# Side-chain changes in a nanobody designed against RelE

The target is the addiction module toxin RelE.

Target sequence: MYEIIISEKLSKKLIKLRKKNILQFNAIFKKAEEIQIDPQRYKNLRYPLNNLKRVHIDSHFVLLYSVDEETKTIILEDFIHHDFAY

Starting nanobody sequence: EVQLVESGGRLVRTGGSLRLSCAASGDTFRIYAMGWFRQAPGKEREVVAEIIPKLGLPWHADFVKGRFTISRDNAKNTVYLQMNSLKPEDTAVYYCAAVTELVKIEDADHWGQGTQVTVSS

Predicted structure:
């Protein structure tokens, strides 16, 4: 099973999000569980961000992550409005 | 079912350091969050730190920020509380707690037996 780690940027956002919007936070948690089971399920972004994958959390936001297959590690990188992820 | 066992509490001098451990067993894949609480004599139990182990996402109460650090080792199903710059007011029984539903740690129904930390002048 892959280990999940969180970037410092995302960690700060998630701490605030858990206080402000628990439903959205819980959606991110559930999506992280899905990613842990099948890390390669979602397609990569286009160059130059082609090391990142994106997954929709809701109609407005995406979770960005990368996978290090050598260490079996998923790095959750950021949580952003989908308009900024394309 | 989830079981929690704390260890590491002892007597230390002011300014000292201590690491507490909480080992989880049983249905540990169900654990959503784990946390450390403390209770001093005559005071209400208070949350010290929380972690969501699957994400490695920590939180620390303001009164311990910069001094205490919660961490996890998922391979051992264990969370730690590194306590530095200890003060006499940190003297308490420290409890490990866990939730298996998407609720806040204050609503935990899985608890350890507690470990005594005493900080002397």
């Amino acid at each position: 099973m892959y280990e999940i780690i969180i970037s410092e940027k995302l960690s700060k956002k998630l701490i605030k999000l858990r206080k402000k919007n628990i439903l959205q936070f819980n959606a991110i948690f559930k999506k992280a569980e899905e990613i842990q089971i099948d890390p390669q399920r979602y397609k990569n972004l286009r160059y130059p961000l082609n090391n990142l994958k994106r997954v929709h959390i809701d109609s407005h936001f995406v979770l960005l992550y990368s996978v290090d297959e050598e260490t079996k590690t998923i790095i959750l990188e950021d949580f952003i409005h989908h308009d900024f992820a394309y | 079912e989830v079981q929690l066992v704390e260890s590491g509490g002892r007597l230390v001098r002011t300014g000292g350091s201590l690491r507490l451990s909480c080992a989880a067993s049983g249905d540990t894949f169900r654990i959503y969050a784990m946390g450390w609480f403390r209770q001093a004599p005559g005071k209400e139990r208070e949350v010290v730190a929380e972690i969501i182990p699957k994400l490695g996402l920590p939180w620390h109460a303001d009164f311990v920020k910069g001094r205490f650090t919660i961490s996890r080792d998922n391979a051992k199903n264990t969370v730690y509380l590194q306590m530095n710059s200890l003060k006499p007011e940190d003297t308490a029984v420290y409890y490990c707690a866990a939730v298996t539903e998407l609720v806040k740690i204050e609503d935990a129904d899985h608890w350890g037996q507690g470990t005594q930390v005493t900080v002397s002048s």

All structures and binding effects described here are computed predictions rather than laboratory measurements.

## CDR2 and its neighboring loops

Computed for step 1, which changes binder residues Y32→F, L55→V and L57→P (numbered sequentially along the chain): much weaker binding. In the starting design, Y32 hydrogen-bonds to target N26, L55 rests on target I6 and F29, and L57 on target S11, L14 and F25. The variant cannot be placed reliably, so the lost hydroxyl, shorter side chain and constrained backbone all remain possible causes. The starting design stays as the baseline.

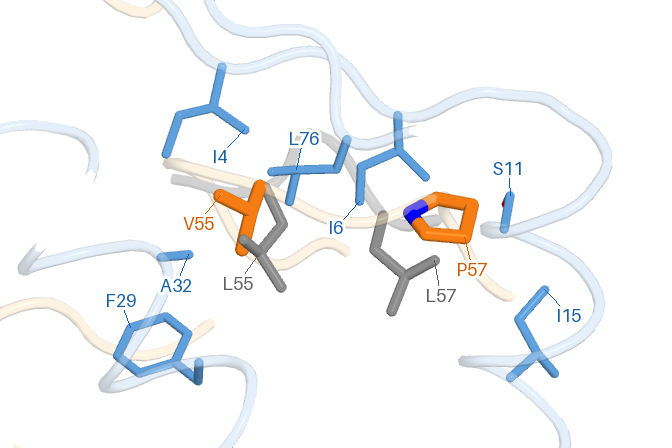
Binder L55→V and L57→P overlaid on the baseline pose near target I6, S11 and F29, with old side chains gray, new ones orange and target residues blue. Only one of the repeated predictions is pictured each time, with dashes for its possible hydrogen bonds; the discussion ignores those that don't recur across predictions.

According to the model, K54→G in step 2 likely diminishes binding greatly. Binder K54 lies against target F29 and forms a salt bridge with target E33, whereas glycine keeps no stable contact. Binder R72 also loses its bonds to target E3 and I4. New contacts from binder W59 and L102 apparently do not compensate for removing the side chain.

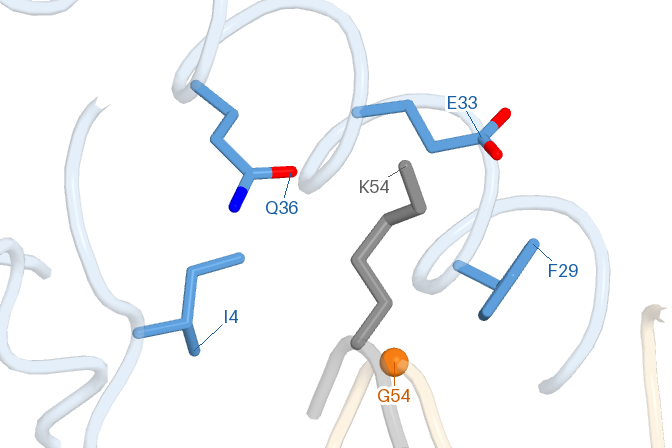
Binder K54→G beside target I4, F29, E33 and Q36.

Next to the baseline, the L55→Y variant of step 3 is predicted to bind far worse. The leucine contacts nonpolar target I6 and F29, and tyrosine yields no dependable pose. Its larger ring or its hydroxyl may be hard to bury there.

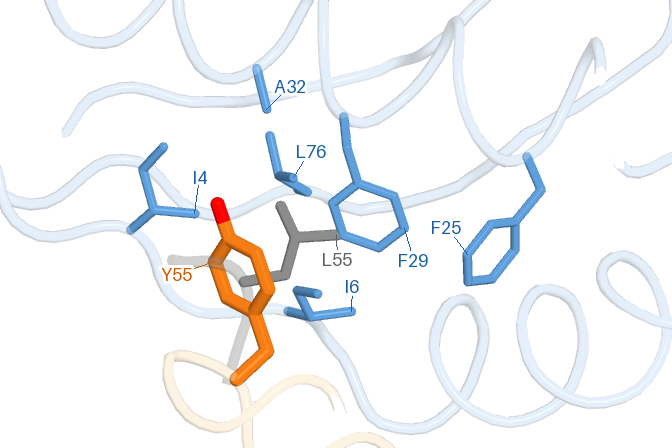
Binder L55→Y among target I6, F25, F29 and L76.

Step 4 combines L57→F, P58→E and L102→W, and the expected result is much poorer binding. In the baseline, binder L57 sits against target L14 and F25, P58 grazes target S11 and I15, and L102 meets target N26, F29 and K30. Two bulky rings and a new charge could disturb this fit, but the variant's placement is too uncertain to tell.

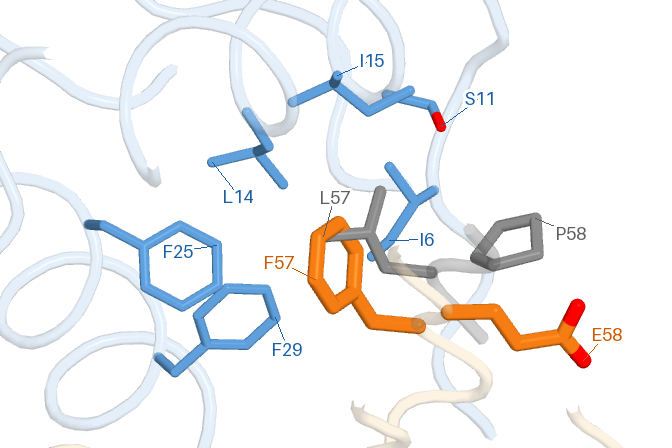
Binder L57→F and P58→E near target S11, L14, I15 and F25.

Computed for L102→R with V103→I, step 5: much weaker binding. Arginine puts a charge where binder L102 meets the ring of target F29, while isoleucine enlarges a residue that only brushes target R18. No reliable pose emerges, and the two effects cannot be separated.

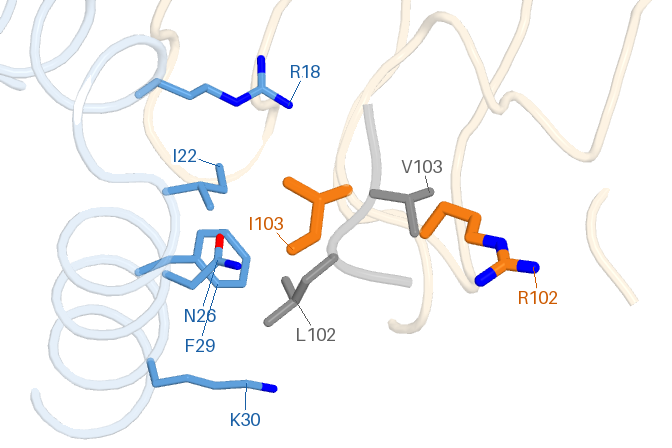
Binder L102→R and V103→I overlaid on the baseline pose near target R18, N26, F29 and K30.

## The surface around target F29 and E33

The model indicates that Y32→K with K54→L, step 6, likely enhances binding. Binder K32 gives up the tyrosine's hydrogen bond to target N26, keeps contact with target F29, and takes over the salt bridge to target E33. Binder L54 now covers target I4 and A32 as well as F29 and E33. The pair plausibly works by moving the charge aside and leaving a nonpolar patch to leucine, although neither change is tested alone.

Elsewhere, the backbone of binder V103 gains a hydrogen bond to target R18, while binder L55 loosens from target I6 and F29. This variant becomes the baseline.

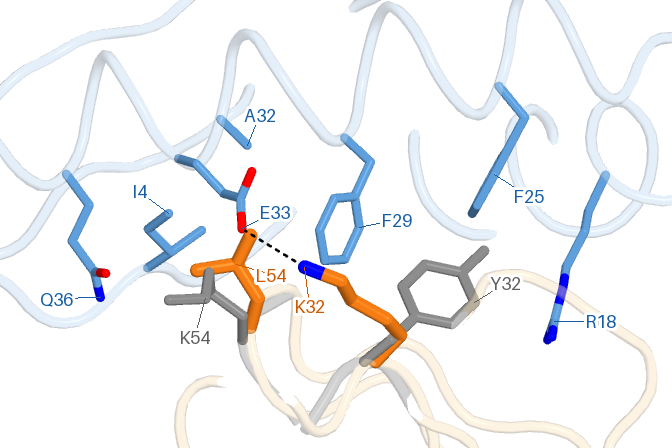
Binder Y32→K and K54→L beside target I4, F29, A32 and E33.

Against this baseline, the step 7 variant carrying L55→F, L57→V and L102→H is predicted to bind far worse. Binder F55 firmly engages nonpolar residues that leucine only skims. However, V57 retains just target I15 from the leucine's broad footprint, H102 loses target N26 and F29, and binder L54 leaves target A32 and E33. The local gain seems outweighed by the losses around it.

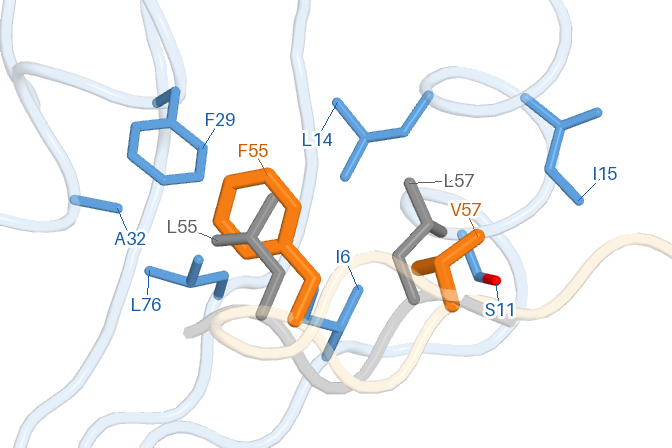
Binder L55→F and L57→V among target I6, L14, I15 and F29.

## The CDR2 turn and the target helix from S11 to K19

For step 8, L57→N with P58→I, the prediction is much poorer binding. Binder L57 contacts target I6, S11, L14, I15 and F25, with P58 at the edge of that patch. The variant has no trustworthy pose. Burying a polar amide on this mostly nonpolar surface is probably costly, though isoleucine may also contribute.

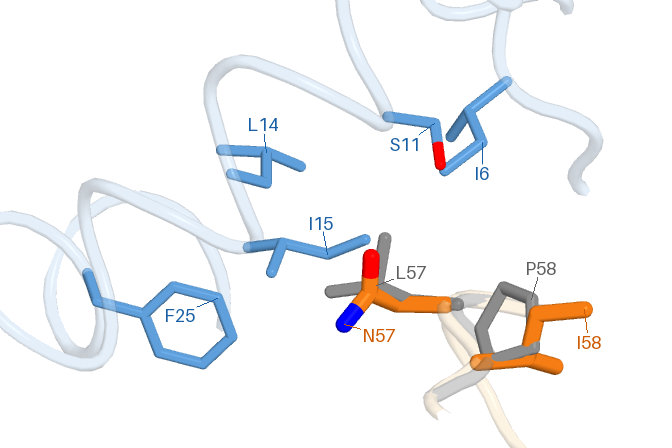
Binder L57→N and P58→I overlaid on the baseline pose near target S11, L14, I15 and F25.

Computed for L54→F with L55→I, step 9: much weaker binding. Binder L54 fits against target I4, F29, A32 and E33, while L55 lies loosely alongside. Both replacements remain hydrophobic, yet the complex cannot be modelled with confidence, suggesting that size and branching matter too.

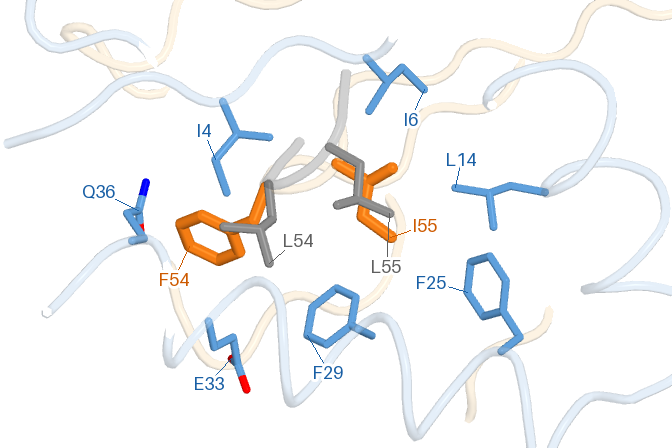
Binder L54→F and L55→I overlaid on the baseline pose near target I4, I6, F29 and E33.

According to the model, L57→H in step 10 likely diminishes binding sharply. The variant's position is unresolved, but this single change isolates binder position 57. A flat, polar imidazole presumably substitutes poorly for leucine against target L14, I15 and F25.

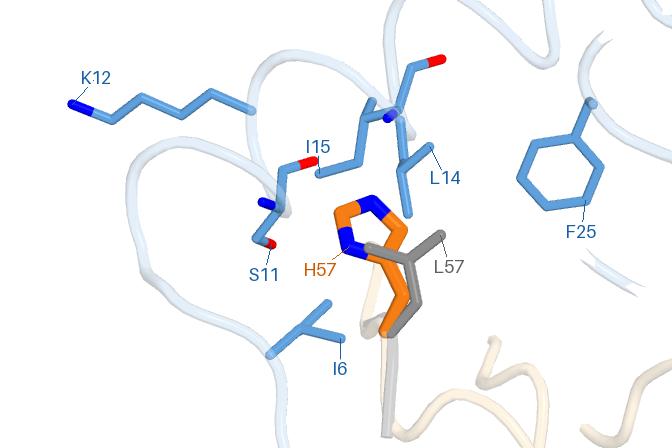
Binder L57→H overlaid on the baseline pose near target S11, L14, I15 and F25.

Next to the baseline, the P58→A variant of step 11 is predicted to bind better. Proline grazes target S11 and I15, and alanine only I15, so the benefit appears indirect. Binder L55 settles onto target I6 and F25, and binder W59 onto target I15, perhaps because the loop is freer to adjust. Although binder L57 loses target I6 and binder R72 its bonds to target E3 and I4, A58 is carried forward.

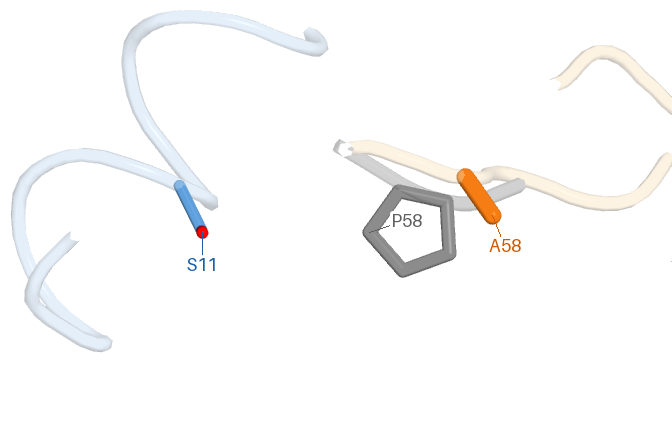
Binder P58→A beside target S11.

## CDR3 and the adjoining CDR2 surface

Step 12 introduces D107→N, and the expected result is poorer binding. Neither side chain at this binder position holds a stable contact with the target, so the contacts do not explain the cost of removing the charge.

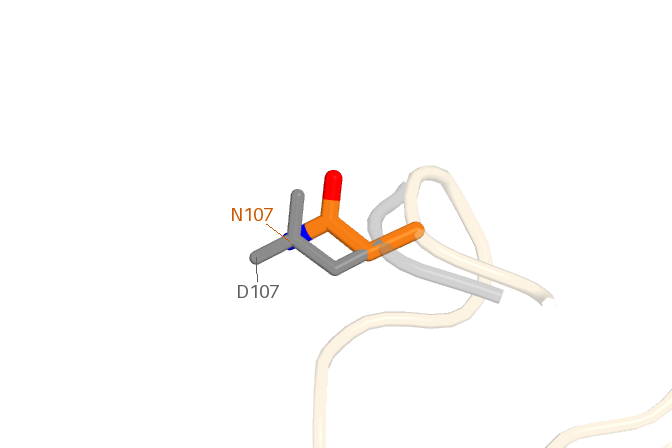
Binder D107→N, with no target residue close enough to be drawn.

Computed for L54→W, L55→F and W59→V, step 13: weaker binding. Binder W54 keeps the leucine's partners and adds target Q36, F55 spreads beyond target I6 and F25, and V59 still meets target I15 and K19. Binder H60 and D62 gain polar bonds to target K19, while binder K32 leaves target F29. The broader contact does not account for the decline, though the larger rings may strain the fit.

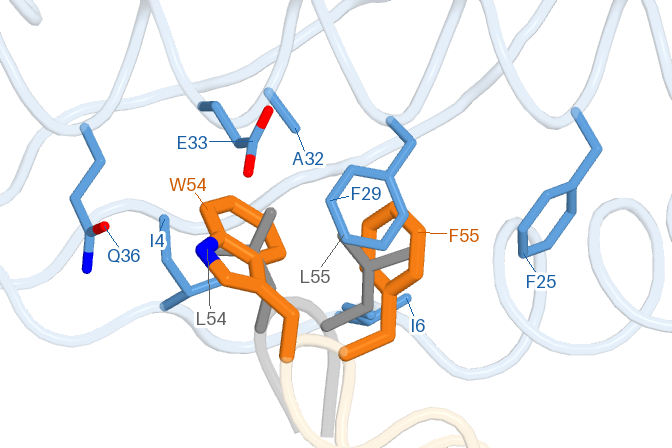
Binder L54→W and L55→F among target I4, I6, F25, F29 and Q36.

The model indicates that L54→K, L55→F and K104→Y in step 14 likely diminish binding greatly. Binder K54 forms a salt bridge with target E33 but loses the leucine's packing. F55 shifts from target F25 toward I4, F29 and A32, and Y104 closes on target I22. Binder I52 and L102 also shed contacts. Lost packing at position 54 is a plausible cause, but it is not isolated.

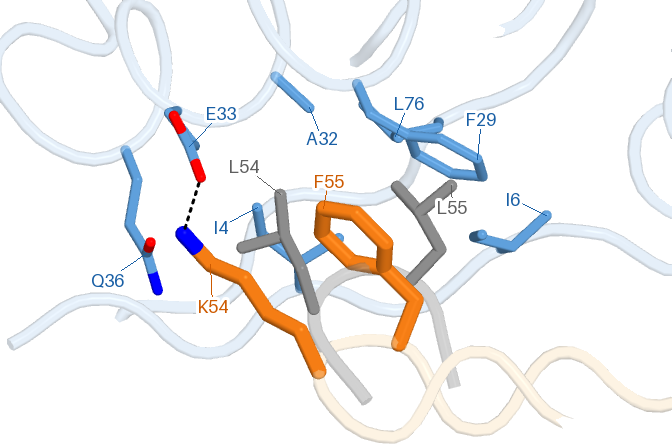
Binder L54→K and L55→F beside target I4, I6, F29 and E33.

Compared with the baseline, the step 15 variant with P53→L and K104→P is predicted to bind worse. Binder position 53 makes no lasting contact either way, and P104 keeps the lysine's faint contact with target R18 but not with I22. Binder L57 and L102 gain packing, perhaps too little to offset W59 leaving target K19, L55 leaving target F25, and L102 losing its backbone hydrogen bond to target N26.

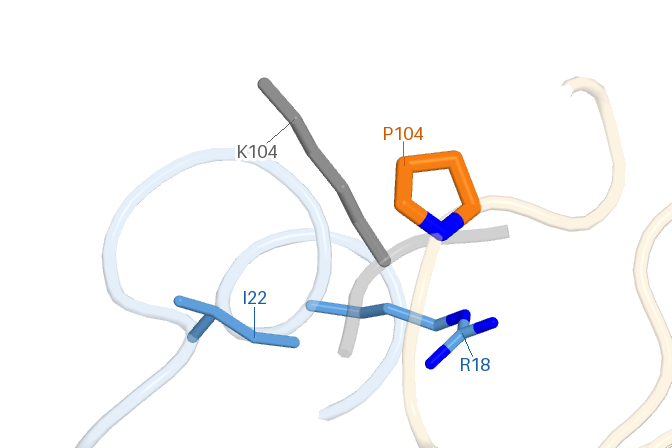
Binder K104→P near target R18 and I22.

Step 16 combines P53→L, V99→L and K104→P, and the prediction is better binding than the baseline. Binder P104 now rests firmly on target I22, L53 still has no stable contact, and L99, like valine, only brushes target R18. The gain comes despite losses that include the salt bridge from binder K32 to target E33. Only V99→L distinguishes this variant from that of step 15, so it makes the difference in this background, possibly by repositioning CDR3. All three changes are kept.

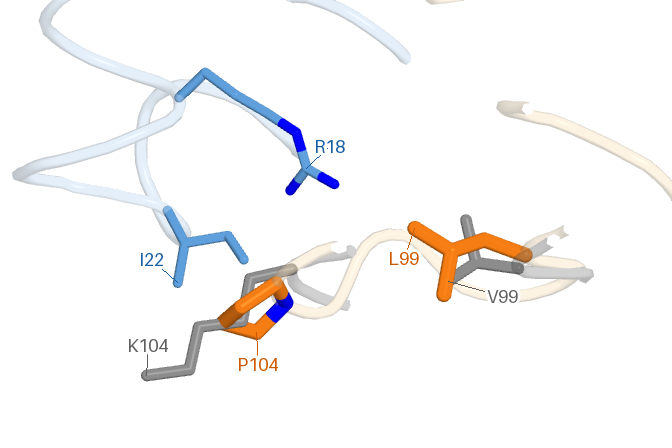
Binder V99→L and K104→P near target R18 and I22.

## The whole interface

The best design carries Y32→K, P53→L, K54→L, P58→A, V99→L and K104→P. Its interface is modelled with confidence, and its predicted binding is far better than that of the starting design.

Final nanobody sequence: EVQLVESGGRLVRTGGSLRLSCAASGDTFRIKAMGWFRQAPGKEREVVAEIILLLGLAWHADFVKGRFTISRDNAKNTVYLQMNSLKPEDTAVYYCAALTELVPIEDADHWGQGTQVTVSS

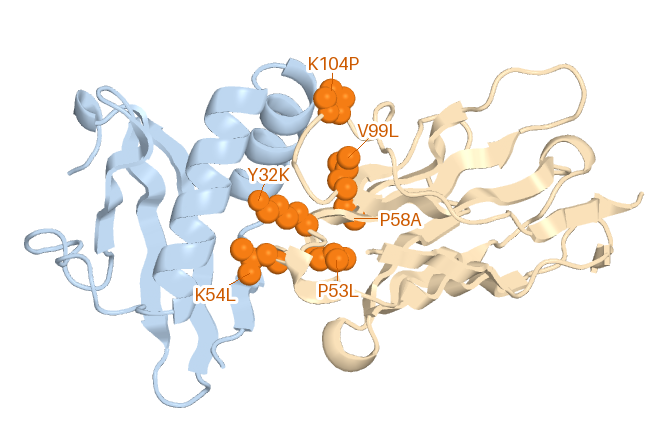
The final complex, with the target pale blue, the binder pale orange and side chains that differ from the start shown as orange spheres.

The predictions favor medium-sized aliphatic side chains on RelE's nonpolar face. Binder I52 and L102 cover target F25 and F29, L54 reaches target I4 and A32, L55 meets target I6 and F29, and L57 lies on target L14, I15 and F25.

Around this core, the favored design pairs an acidic E50 with target R18, lays the aromatic W59 across target I15 and K19, and rests K32 on target F29. The CDR3 backbone hydrogen-bonds to target R18 and N26. Alanine is preferred to proline at binder position 58 and aspartate to asparagine at 107, while the L53 and P104 pair is favored only alongside L99.

The predictions argue against removing the side chain at binder position 54 or placing polar rings at 55 or 57. Every variant with an aromatic residue at 54 or 55, or a replacement for L57 or L102, is also predicted to bind worse, although most carry several changes. On this target, a close fit appears to matter more than added bulk or extra contacts.